Client: The site on this YhcH/YjgK/YiaL family protein from Aquimarina mixes greasy and aromatic side chains on strands with charged ones nearby. How should a nanobody meet both?

Target: MIIDTLDNANFYKTLSANIETAINYLKSTDLQSLELGKHEIDGNKVFALLLNYETQNEFKDKWEAHRKYLDIHYIIEGNERIAVANILDMNPITEYEKNEDFQLFKGKGAKLYLRKNDFIILGPNDVHQPGICFDDAVSEVRKIVIKAMI

Starting nanobody: QVQLVESGGGSVQAGGSLRLSCAASGKKVYNYAMGWFRQAPGKEREGVAALRNYTGYTYYADSVKGRFTVSLDNAKNTVYLQMNSLKPEDTALYYCAARSNPFASPSGFDDYDYWGQGTQVTVSA

A model of the two together, with the target as the first chain:
Amino acid sequence: MIIDTLDNANFYKTLSANIETAINYLKSTDLQSLELGKHEIDGNKVFALLLNYETQNEFKDKWEAHRKYLDIHYIIEGNERIAVANILDMNPITEYEKNEDFQLFKGKGAKLYLRKNDFIILGPNDVHQPGICFDDAVSEVRKIVIKAMI
Amino acid sequence: QVQLVESGGGSVQAGGSLRLSCAASGKKVYNYAMGWFRQAPGKEREGVAALRNYTGYTYYADSVKGRFTVSLDNAKNTVYLQMNSLKPEDTALYYCAARSNPFASPSGFDDYDYWGQGTQVTVSA
């Protein structure tokens, strides 16, 4: 798990070619003008999901992890909390779903604050639940999630 | 604050088809998960078909797979349920629902926040 701001993102380009592609995309693209939905960056190796949604106050004990892709969450506008825990501290509640690349978990973890220009990189062992509001204040978030093949 | 209004219900003979519409207003639902649910008299409400709009993944109850198709028209902010090869056991009040958080559940039928008032579908033998 890596949490930082876009200004520091170049520091992480050496982690993999697909992470470098993702960071270059974040820095070079007018994210405000992108349409909602899926955008291919490098075929199925790197793609983006552009999202605009309301945060939730209610915690659901359903956290997710991925095996095929890294998640890079970058906040374009608004705020959210993301709950994160190591997979070793979590209890699976489903089998791994190969077609959608996910497995669900229950447990406890840290709740991290993400603001405009923050990003988080989530690996296969980073079980997470995004979209949690600050305090009890439901608000809109504009976010890009880049999927980078491992 | 999204409002959902269903339409397109009615009576049809077994083997027939209907298309239900769910017009959303107040917010664009492109990033929402959208679902169709139904409740027959004396039964629990059940999930029928759902669409995770931004990924395009769809989910169907086993009882409707191959007969029903869920889709979204982004320009009209409207979700459809095409129901083919209708059976008497499909008779129910059909509800449209929306889930504003796209990450909450990949099952397709959990944690819906917004509900329409429903539209009646009646299938006669």

Consultant: We can compare mutants with the best design so far, the reference. All structures and binding verdicts here are computed predictions, not measurements. Numbering is sequential along each chain, rather than by an antibody scheme.

Client: Take R to M at position 52, Y to R at 54 and Y to F at 114.

Consultant: The binder's R52 forms a salt bridge with target E100, Y54 rests on target L49 and L51, and Y114 hydrogen-bonds to target E54. Computed binding goes down. No reliable pose emerges, so the responsible change is unclear.

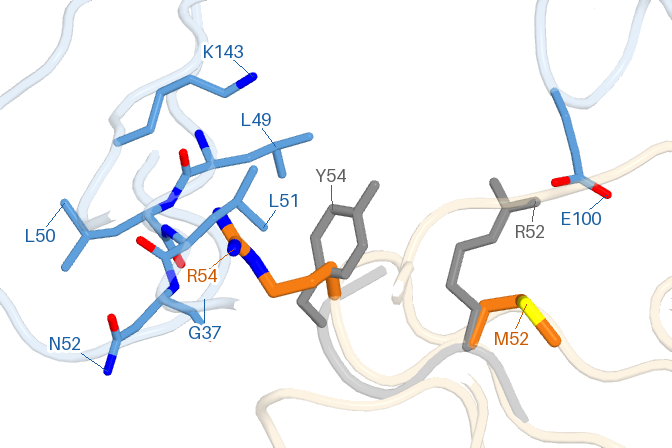
Changes R to M at 52 and Y to R at 54, overlaid on the earlier pose near target L49, L51 and E100, with old side chains gray, new ones orange and target residues blue. In every panel, a dashed line is a polar contact in that particular model; the text goes by what most predictions agree on, which may be fewer bonds.

Client: What about S to G at position 105, in CDR3?

Consultant: The serine only grazes target K62. Predicted binding is essentially unchanged, and the starting design remains the reference. Glycine brushes target K62 and L104, so the hydroxyl seems dispensable.

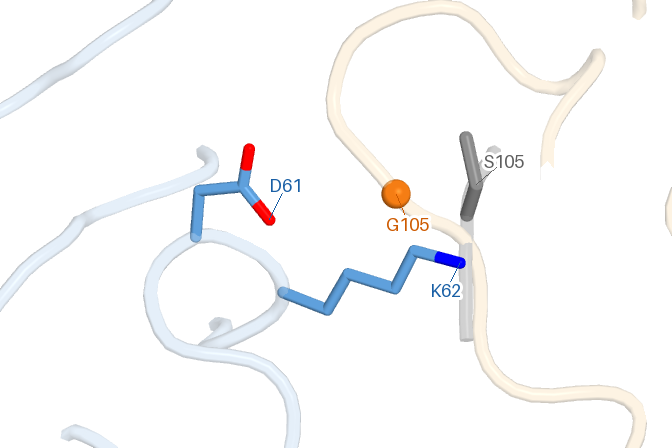
S to G at position 105, near target D61 and K62.

Client: And that change alongside N to R at 53 and A to G at 104?

Consultant: Neither N53 nor A104 has a lasting target contact. This mutant is a better predicted binder and becomes the reference. R53 makes no stable contact, while the glycines lightly touch target E64, F102 and L104. The pose shifts: binder Y32 and P102 gain target L51, and binder K27 loses its salt bridges. A more flexible CDR3 may help, but no single change can take the credit.

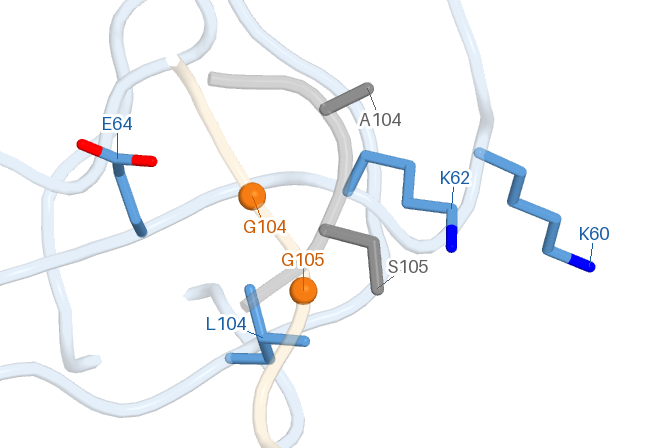
A to G at 104 and S to G at 105, near target K62, E64 and L104.

Client: How about Y to L at position 54?

Consultant: This CDR2 tyrosine now lies against target L36 and G37. The change is predicted to boost binding, and it is kept. Leucine meets target G37 and L49, and binder F103 gains target G131. A compact hydrocarbon probably fits this greasy patch more closely.

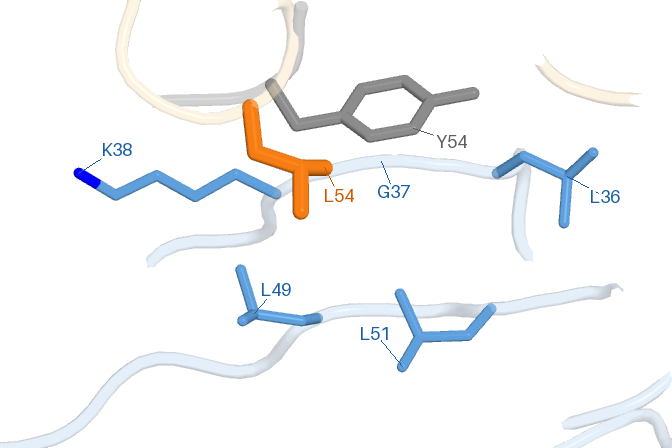
Y to L at position 54, among target L36, G37, L49 and L51.

Client: Suppose we combine Y to R at 30, Y to S at 32 and S to A at 100.

Consultant: In CDR1, Y30 covers target L36 and G37, while Y32 leans on target L51 and hydrogen-bonds to the target's N52 backbone. S100 skims target Y53. Computed binding falls sharply, so the reference stays. The pose moves, R30 holds only L36, and S32 and A100 make no lasting contact. Losing the rings is a plausible cause, though the effects can't be separated.

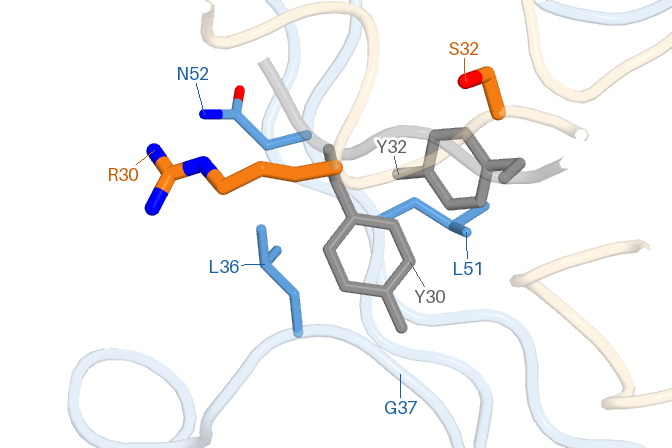
Y to R at 30 and Y to S at 32, near target L36, G37, L51 and N52.

Client: What does P to I at position 106 do?

Consultant: The proline sits against target T94, F102 and L104. The mutant is a better predicted binder and takes over as reference. Isoleucine has no steady partner, so its own contacts don't explain this. Elsewhere, binder Y57 gains target E97 and F103 trades target G131 for L51, while Y59 loses its hydrogen bond to target E100.

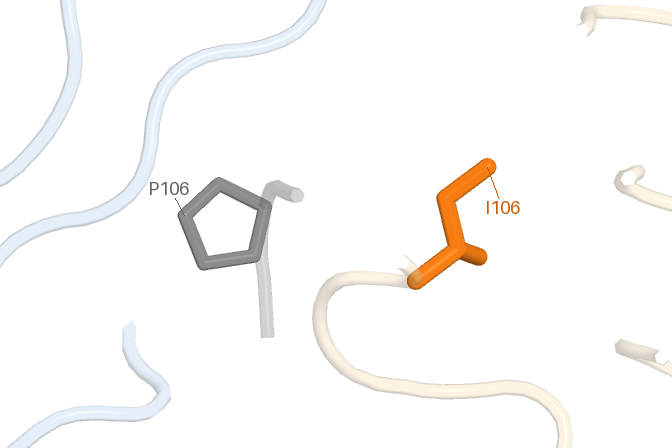
P to I at position 106, with the old binder overlaid on the new pose and no target residue near enough to draw.

Client: And Y to N at position 32?

Consultant: That tyrosine still engages target L51 and the N52 backbone. The change is predicted to diminish binding greatly and is dropped. Asparagine only brushes target N52 and Y53. Like serine, it is probably too short and polar to cover the leucine while reaching the backbone.

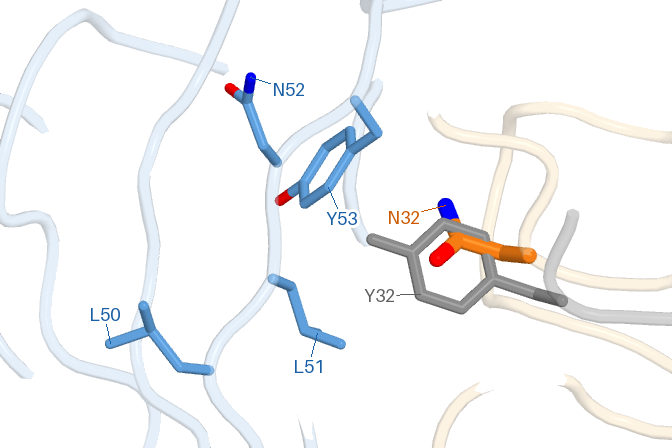
Y to N at position 32, beside target L51, N52 and Y53.

Client: How does P to Y at position 102 fare?

Consultant: This CDR3 proline nestles against target L51 and Y53. The mutant is a far poorer predicted binder and is set aside. Tyrosine touches L49 and L51 instead, and the binder's neighbors suffer: F103 loses L51, and N101 loses its hydrogen bond to the target's E54 backbone. Proline's compact, rigid ring may position this stretch.

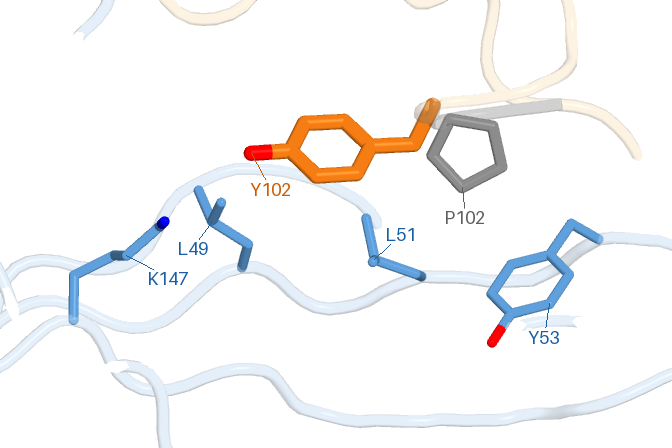
P to Y at position 102, near target L49, L51 and Y53.

Client: What about G to L at position 105?

Consultant: The glycine makes glancing contact with target F102 and L104. Computed binding goes down, so glycine stays. Leucine does press against both, but binder N101 loses its backbone partner and F103 loses target L51. Bulk here may displace the loop at a cost that outweighs the extra packing.

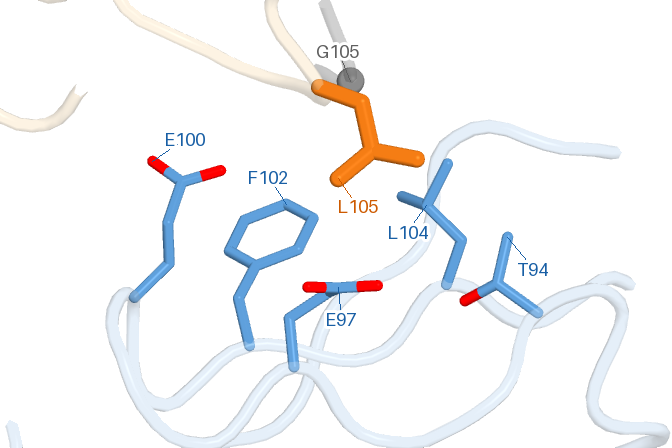
G to L at position 105, near target E100, F102 and L104.

Client: And L to D at position 54?

Consultant: The leucine lies on target G37 and L49. Aspartate is predicted to diminish binding severely and isn't kept. It only grazes target K38 and L49, the pose shifts, and binder Y32 loses its hydrogen bond. A carboxylate probably pays too much to shed water on this greasy surface, even with a lysine nearby.

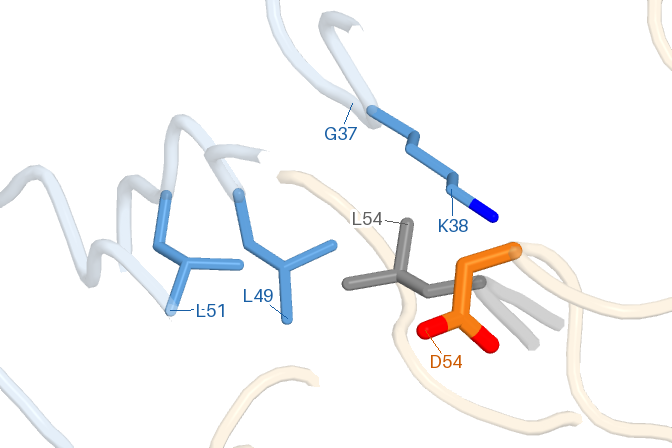
L to D at position 54, among target G37, K38, L49 and L51.

Client: Consider Y to S at 57, P to I at 102 and F to G at 103.

Consultant: Y57 lies along the target loop at E97, N99 and E100. P102 and F103 both touch target L51 and Y53, and F103 also reaches target P130. Computed binding drops steeply, and the reference stands. In a shifted pose, S57 hydrogen-bonds to E100, I102 meets Y53 and P130, and G103 just reaches target E64. Stripping hydrophobic cover from L51 probably matters, but no change is isolated.

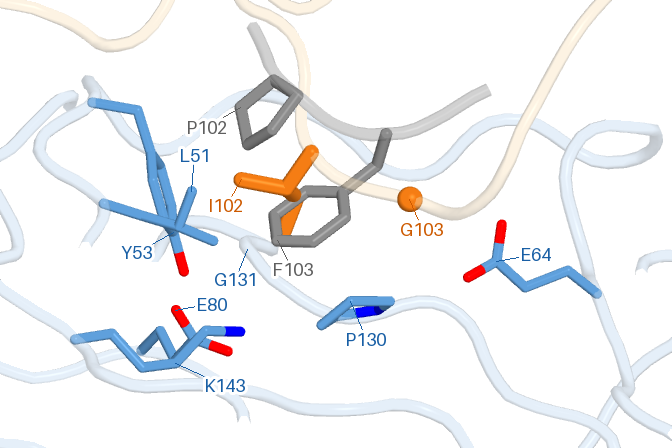
P to I at 102 and F to G at 103, near target L51, Y53, E64 and P130.

Client: What happens with R to L at position 52?

Consultant: The arginine rests against target E100 and F102 and pairs its charge with E100. Leucine gives a poorer predicted binder, so arginine remains. The new side chain scarcely touches E100, suggesting that this spot needs length and positive charge.

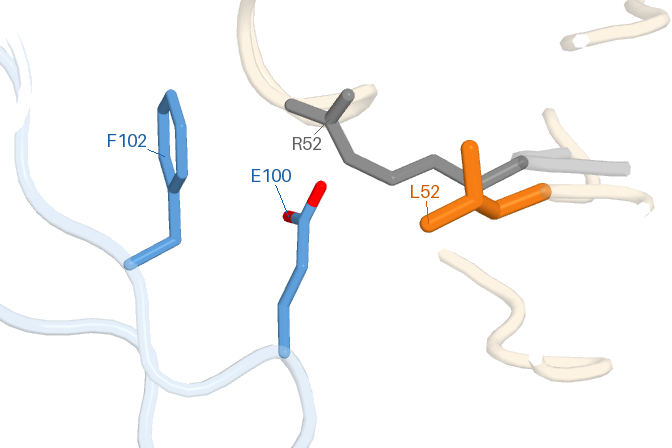
R to L at position 52, near target E100 and F102.

Client: And N to F at position 101?

Consultant: The asparagine touches target Q56 and hydrogen-bonds to the target's E54 backbone. Computed binding goes up, making this the reference. The ring spreads over target Y53, Q56 and G131. Binder F103 gains target H73 and V145, and the G104 backbone hydrogen-bonds to target E64. Broader packing seems to more than repay the lost bond.

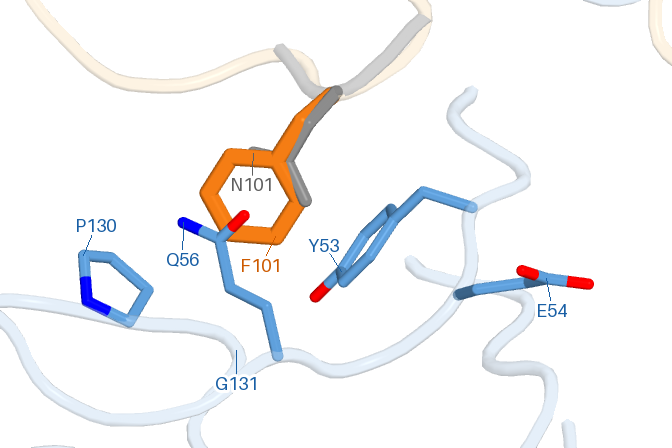
N to F at position 101, near target Y53, E54, Q56 and G131.

Client: How about D to V at position 110?

Consultant: The aspartate's backbone hydrogen-bonds to target K62. Valine is predicted to diminish binding and is discarded. It has no persistent contact, perhaps because a branched, uncharged residue sits poorly beside the lysine.

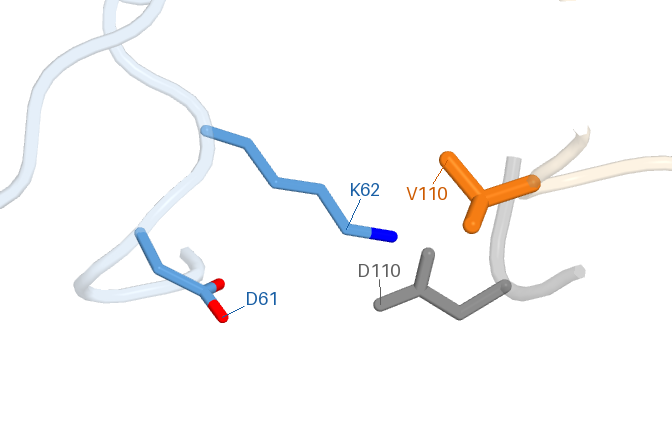
D to V at position 110, near target D61 and K62.

Client: Take Y to G at 30, F to E at 109 and D to E at 110.

Consultant: Y30 touches target L36, F109 has no regular partner, and D110 makes that backbone bond. The mutant is a poorer predicted binder, leaving the reference in place. E110 keeps the bond, but G30 and E109 hold nothing, and binder D111 loses its salt bridge to target K62. Either that loss or the uncovered L36 could contribute.

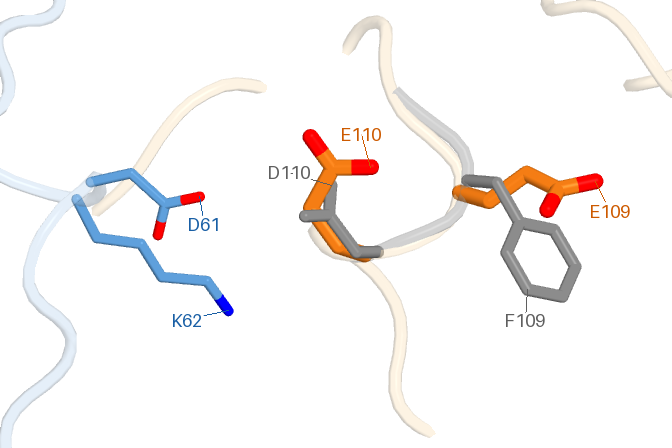
F to E at 109 and D to E at 110, near target D61 and K62.

Client: And L to S at position 54?

Consultant: Leucine still spans target G37 and L49. Computed binding goes down, so leucine stays. Serine retains only L49, and is probably too small and polar for the patch.

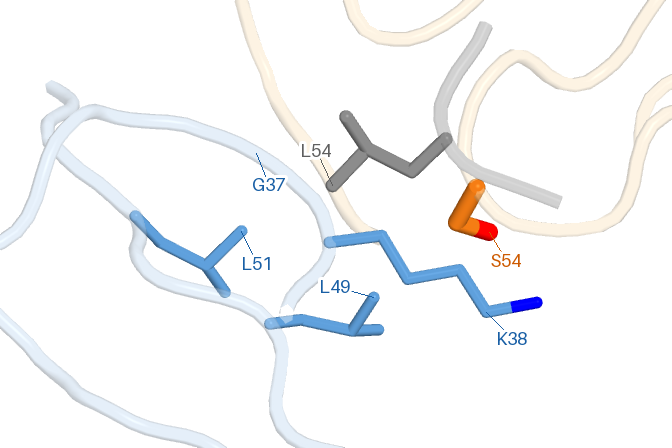
L to S at position 54, near target G37, K38, L49 and L51.

Client: Which design is best overall, and what does this target want?

Consultant: The reference that gains F101 is best. It also carries R53, L54, G104, G105 and I106, and is a far better predicted binder than the start, with a confidently modelled interface.

Final nanobody: QVQLVESGGGSVQAGGSLRLSCAASGKKVYNYAMGWFRQAPGKEREGVAALRRLTGYTYYADSVKGRFTVSLDNAKNTVYLQMNSLKPEDTALYYCAARSFPFGGISGFDDYDYWGQGTQVTVSA

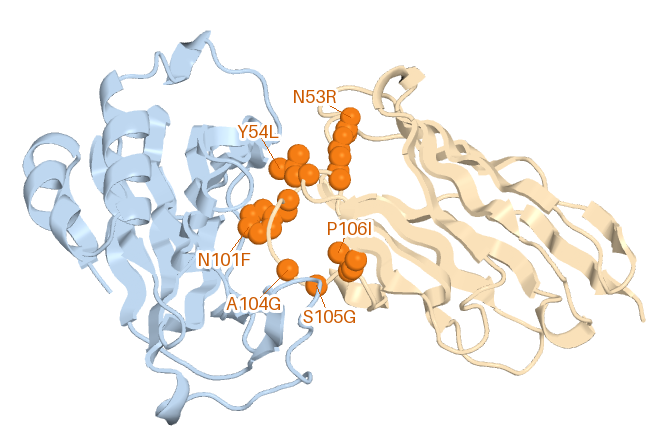
The final complex, with the target pale blue, the binder pale orange and side chains that differ from the start as orange spheres.

Consultant: The predictions favor hydrophobic cover over the target's L51 and Y53: binder Y32, which also reaches the N52 backbone, and F101, P102 and F103 in CDR3. They favor leucine at binder 54 against target G37 and L49, and a small residue at 105. At the edges, they favor binder R52 paired with target E100 and acidic residues at 110 and 111 beside target K62. Binder Y30 and Y57 add contacts, though neither is changed alone. They disfavor short polar residues at 32 or 54, tyrosine at 102, bulk at 105, and greasy replacements for the charges at 52 and 110.